# Designing a minibinder against TsaE

How can a small helical protein cover a surface that mixes hydrophobic side chains, charges and exposed backbone? It has to make up for the water it displaces from each. The target here is the tRNA threonylcarbamoyladenosine biosynthesis protein TsaE from an Elusimicrobiota bacterium, and the binder has 69 residues. All structures and outcomes are computed rather than measured, so real binding may differ.

Target sequence: MPPRRFTSRSEQKTMALAKKILDICMTKNIRLILLSGNLGSGKTVFVRGLAKAMGVKRPVKSPSFVLIQEYQGAKANLVHADLYRLDKAPDLEGIGLSEYLENPKNIVAIEWAEKLPPAWPIPAKTLTLSFHPGRTNNRRVIHIKTFPLLISKV

Starting binder: GPKEEFEEDIKILKLLVKLKDEMPNLVAEMLVMFFIKYSKWAESDDPSVRKLGETFLEKLDEAVEEINQ

Every change is made to the binder, and each design is built on and compared with the running best, initially the starting sequence.

## Design 1: P24W, E43M, N68Y

Problem: What follows from placing large, uncharged side chains in helices 2 and 3?

Solution: The design ranks far worse, with no reliable bound structure. Originally, P24 rests on target L150 and S152, and N68 on target P148. E43 forms a salt bridge with target R5 and a hydrogen bond with target H143. Methionine cannot replace that polar pairing, though any of the changes could be responsible.

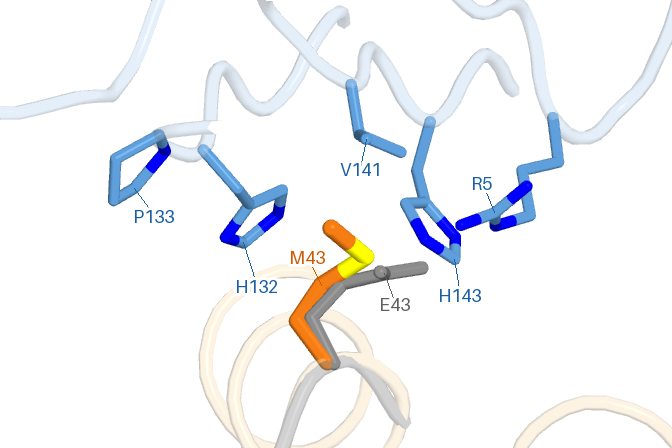
E43M overlaid on the earlier pose near target R5, H132 and H143, with the old side chain gray, the new one orange and target residues blue. Only one of the repeated predictions is pictured each time, with dashes for its possible hydrogen bonds; the text counts only contacts that most of the models share.

## Design 2: I36F, E43D, D61A

Problem: How does the binder fare with an added ring, one acid shortened and another removed?

Solution: Predicted binding is far weaker, and placement becomes uncertain. D61A removes salt bridges to target R4 and K145, aspartate 43 may fall short of target R5, and phenylalanine 36 may crowd target S36.

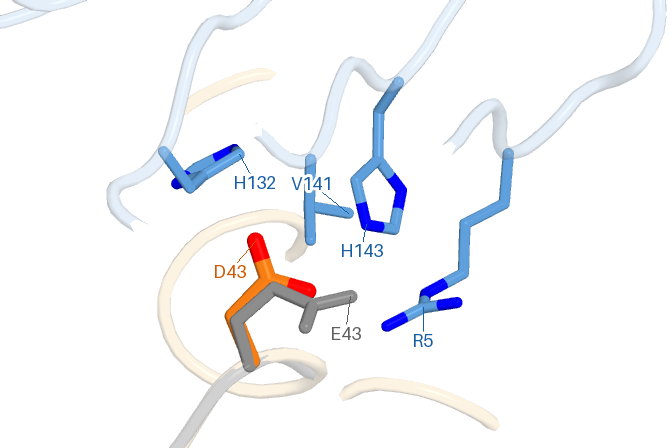
E43D overlaid on the earlier pose, with target R5, H132, V141 and H143.

## Design 3: N25E, L31I, F35K

Problem: What do two new charges and a leucine isomer do to helix 2?

Solution: The design is far inferior by the score and has no dependable pose. N25 is peripheral and L31 meets target F147, while F35 spreads across target T128, H143, I144, K145 and F147. Replacing that ring with a positive charge near target K145 is a plausible cause.

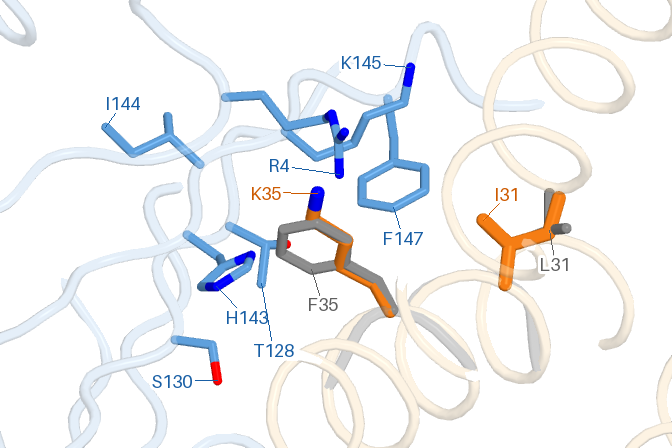
F35K and L31I overlaid on the earlier pose, with target T128, H143, K145 and F147.

## Design 4: V32A, M33L, K40N

Problem: What happens when helix 2 takes shorter side chains?

Solution: Predicted affinity is much lower, and the complex is poorly defined. M33 originally meets target E114, and K40 grazes target H132. V32 covers target L34 and F147, so alanine may leave a hydrophobic gap.

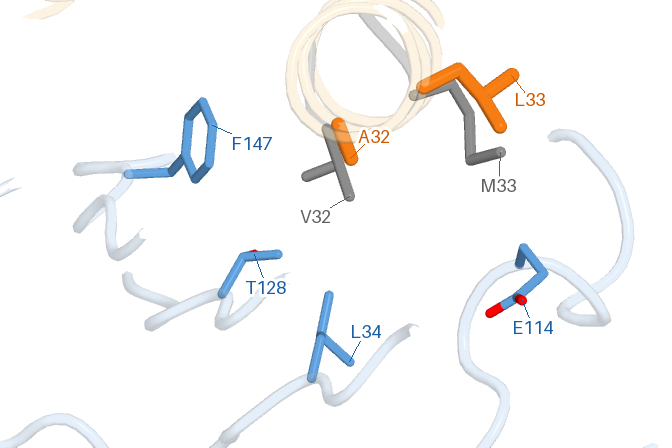
V32A and M33L overlaid on the earlier pose, with target L34, E114 and F147.

## Design 5: P24A

Problem: Does alanine suit this position early in helix 2?

Solution: The design is predicted to bind worse. Proline's contacts with target L150 and S152 give way to a glancing touch on target I151. Binder E29 and V32 gain contact with target I122, apparently too little compensation. The ring probably supplies both fit and rigidity.

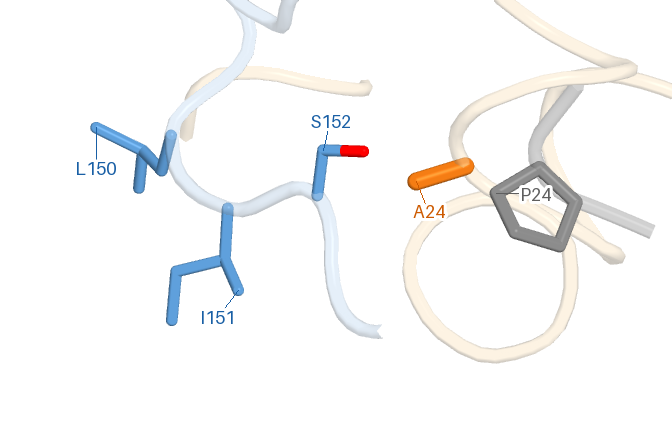
P24A with target L150, I151 and S152.

## Design 6: L31A, K40L, E43Y

Problem: How does helix 2 respond to a trimmed leucine and two charges removed?

Solution: It ranks far worse, with no trustworthy binding arrangement. Tyrosine cannot make a salt bridge to target R5, and alanine offers target F147 less surface. The effect of leucine near target H132 cannot be separated from these.

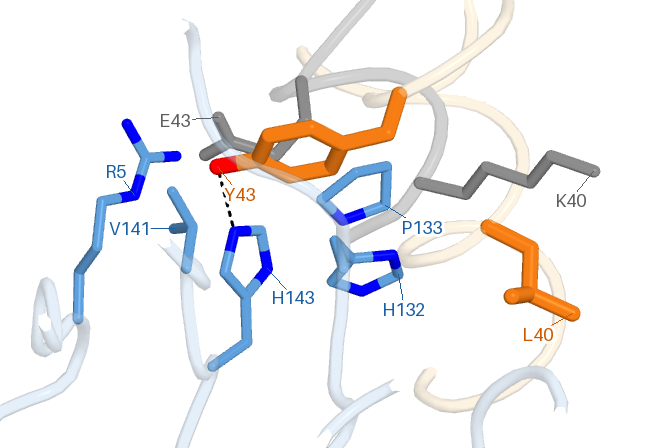
E43Y and K40L with target R5, H132, V141 and H143.

## Design 7: G1D, A28Q, M33Q

Problem: What comes of an N-terminal acid and two glutamines in helix 2?

Solution: Predicted affinity is higher, and this becomes the running best. A28 only contacts target L149, whereas Q28 lies against target I122 and L150 and hydrogen-bonds to the backbone of target A124, P148 and L150. Its amide can both donate and accept hydrogen bonds, which suits exposed backbone. Q33 only skims target A113 and E114, binder I36 gains contact with target E114, and D1 makes no lasting contact. Q28 looks important, but is not isolated here.

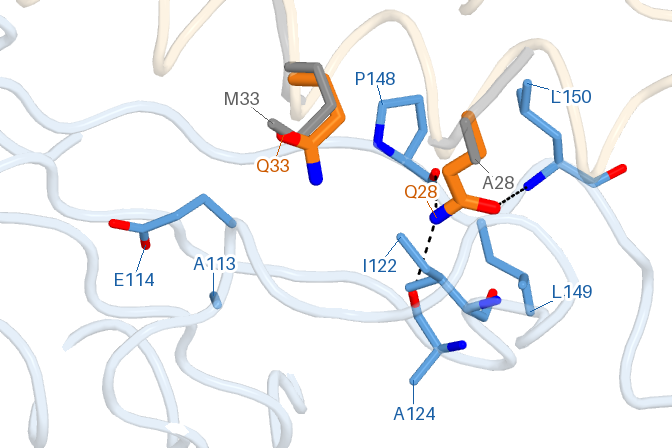
A28Q and M33Q with target E114, I122, A124, P148 and L150.

## Design 8: E5Q

Problem: What does neutralizing an acid in helix 1 do?

Solution: The design ranks about the same, and the change is not kept. Neither side chain holds a contact with the target. Binder I36 loses contact with target T128, at no evident cost.

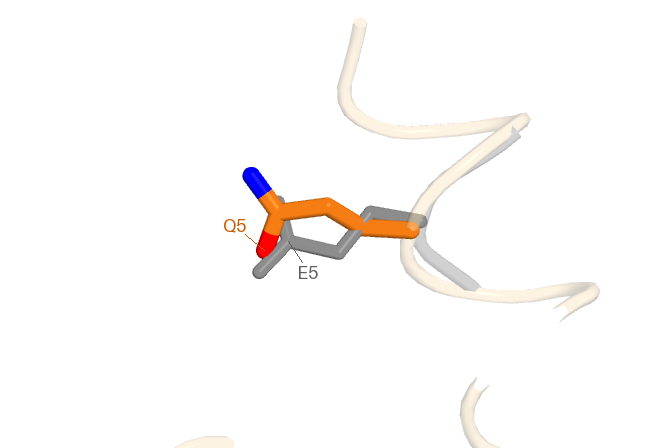
E5Q, with no target residue close enough to draw.

## Design 9: E43T, R50Q, V64A

Problem: How does the binder fare with fewer charges and a smaller residue in helix 3?

Solution: Predicted binding is far weaker, and the pose cannot be trusted. R50Q removes a positive charge near target R135, which might help. However, E43T gives up the salt bridge to target R5, and V64A trims a side chain resting on target K145 and F147.

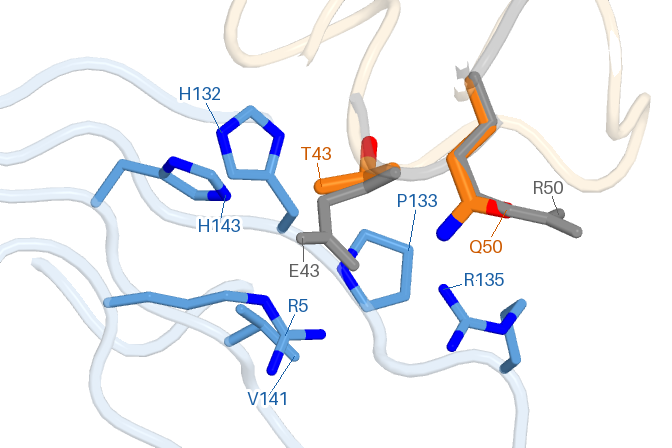
E43T and R50Q overlaid on the earlier pose, with target R5, R135 and H143.

## Design 10: E29Y

Problem: What does exchanging an acid for an aromatic ring do in helix 2?

Solution: The design is predicted to bind better and becomes the running best. E29 contacts target P118 and I122, while Y29 lies against target P117 and P118. Aromatic rings stack well on prolines, which may explain the gain despite binder I36 and I67 losing contact with target T128 and L150, respectively.

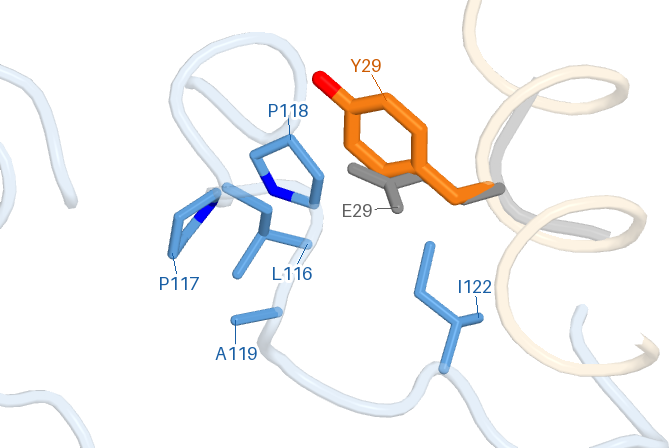
E29Y with target P117, P118 and I122.

## Design 11: N25S, V32N, E58K

Problem: What follows from two polar replacements in helix 2 and a charge reversal in helix 3?

Solution: The design is far inferior by the score, with no settled placement. N25 only brushes target P121. V32N puts an amide where valine meets hydrophobic target L34, I122 and F147, and E58K brings a positive charge near target R4. Either could be costly.

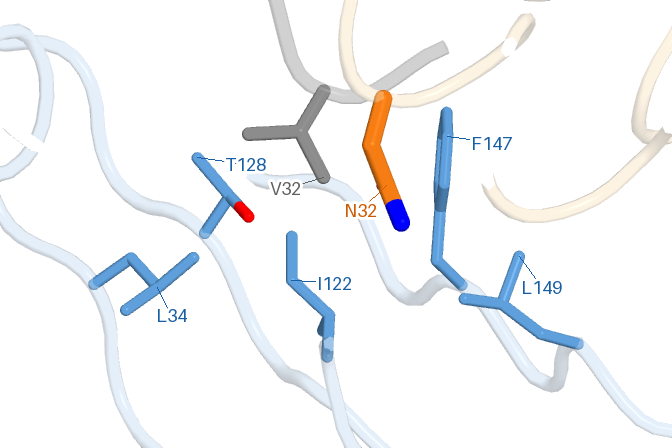
V32N with target L34, I122 and F147.

## Design 12: Y29D, L31A, I67M

Problem: How do an acid and an alanine in helix 2 combine with a methionine in helix 3?

Solution: Predicted affinity is much lower. D29 merely skirts target P118 and its neighbors, giving up tyrosine's fit against the prolines. A31 still reaches target F147, but M67 loses isoleucine's faint contact with target L149. Binder Q28 also leaves target I122, and V32 leaves target L34, suggesting a wider loosening.

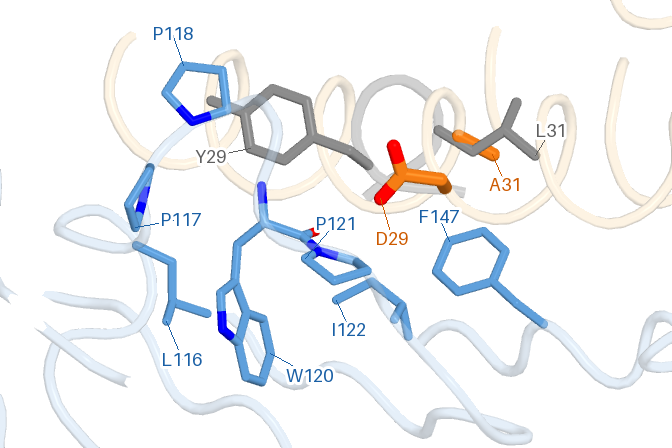
Y29D and L31A with target P117, P118 and F147.

## Design 13: V17I, N25S, L57T

Problem: What does one change in each helix achieve?

Solution: The design is superior by the score and becomes the running best. S25 sits against target P121, which N25 only brushes. T57 loses L57's hydrogen bond to target R4, which involves backbone atoms, and position 17 still makes no persistent contact. Elsewhere, binder D21 gains a backbone-to-backbone hydrogen bond with target K153, F35 reaches target R4, and S39 hydrogen-bonds to target H143. The binder may seat better overall, but no single change can be credited.

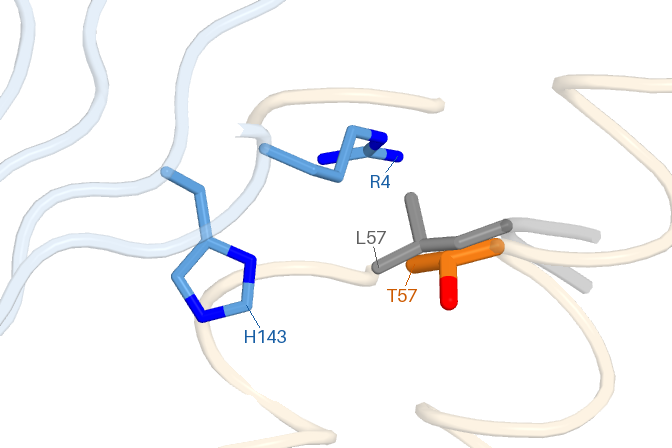
L57T with target R4 and H143.

## Design 14: Q28E

Problem: What happens when an amide becomes a similarly shaped acid?

Solution: Predicted binding is weaker. E28 contacts target I122 and L150, but loses Q28's contact with target L149 and its hydrogen bond to the backbone of target P148. Charged glutamate cannot donate to a backbone carbonyl, a likely reason. Binder D21 also loses its backbone hydrogen bonds with target S152 and K153.

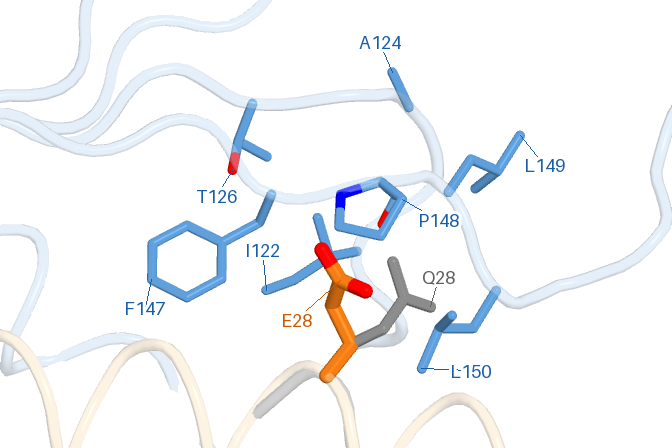
Q28E with target I122, P148, L149 and L150.

## Design 15: Q28E, Y29P, S44M

Problem: How does the same acid fare beside a proline, with methionine in a loop?

Solution: The design ranks far worse. E28 hydrogen-bonds to the backbone of target L150 instead of P148. P29 trades target P117 and P118 for I122 and may distort helix 2. M44 loses serine's light touch on target R135, and binder D21's backbone bonds disappear.

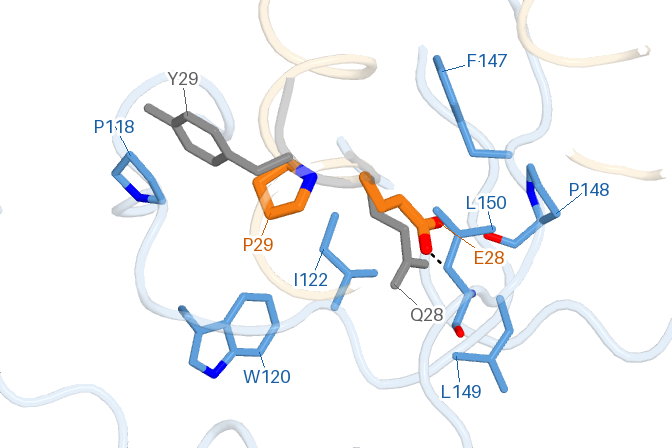
Q28E and Y29P with target P118, I122, P148 and L150.

## Design 16: Q28S, Y29V, L31I

Problem: What do more compact side chains do in helix 2?

Solution: The design is predicted to bind worse. S28 contacts target I122 but seems too short to reach the backbone of target P148. V29 meets target P118 and I122 but loses P117, while I31 retains target F147. Binder D21's backbone bonds are again lost.

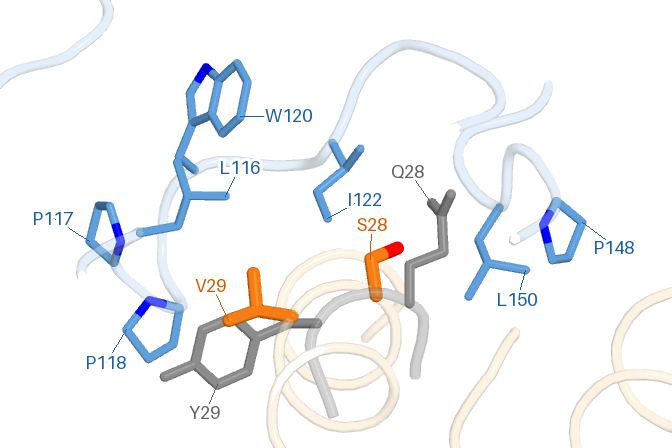
Y29V and Q28S with target P117, P118, I122 and P148.

## Design 17: P24V, S39T, K40T

Problem: How does helix 2 respond to three beta-branched residues?

Solution: Predicted affinity is much lower. V24 keeps target L150 but loses I151 and S152. T39 hydrogen-bonds to target S130 instead of H143, and T40 only grazes target H132, where lysine lay against it. Binder S25 and Q28 gain hydrogen bonds to the backbone of target I122 and P123, respectively, while D21 loses its own. Beta-branched residues favor helices less, which may contribute.

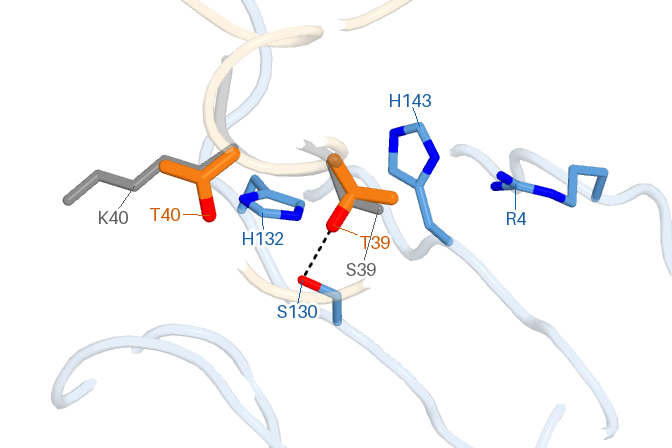
S39T and K40T with target S130, H132 and H143.

## The resulting binder

Design 13 is the best overall. It carries G1D, V17I, N25S, A28Q, E29Y, M33Q and L57T, ranks far better than the start, and has a confidently predicted interface.

Final sequence: DPKEEFEEDIKILKLLIKLKDEMPSLVQYMLVQFFIKYSKWAESDDPSVRKLGETFTEKLDEAVEEINQ

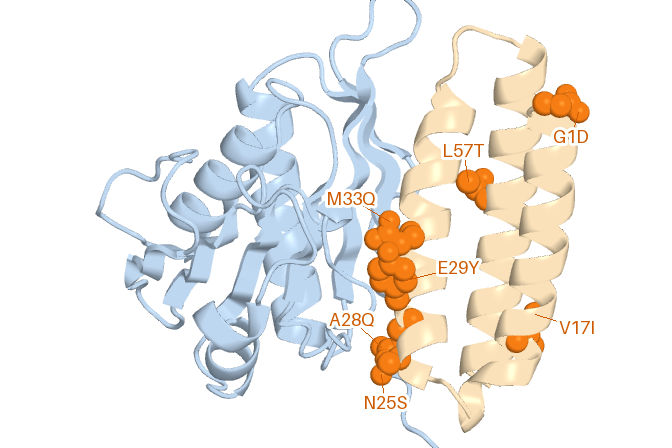
The final complex, with the target pale blue, the binder pale orange and side chains that differ from the start as orange spheres.

## What this target wants

Single changes give the clearest evidence. The predictions favor proline at binder position 24 against target L150 to S152, glutamine at 28 to hydrogen-bond with the target backbone at P148, and tyrosine at 29 against target P117 and P118.

Grouped changes suggest keeping a hydrophobic center of binder L31, V32, F35 and V64 around target F147. They also support flanking acids, with binder E43 facing target R5 and H143, and D61 facing target R4 and K145. The best model further pairs binder S39 with target H143, and the D21 backbone with target K153.

The predictions disfavor replacing P24, putting an acid at 28 or 29, and shrinking the hydrophobic center or making it polar. Every design that replaces E43 also ranks far worse, although each carries other changes.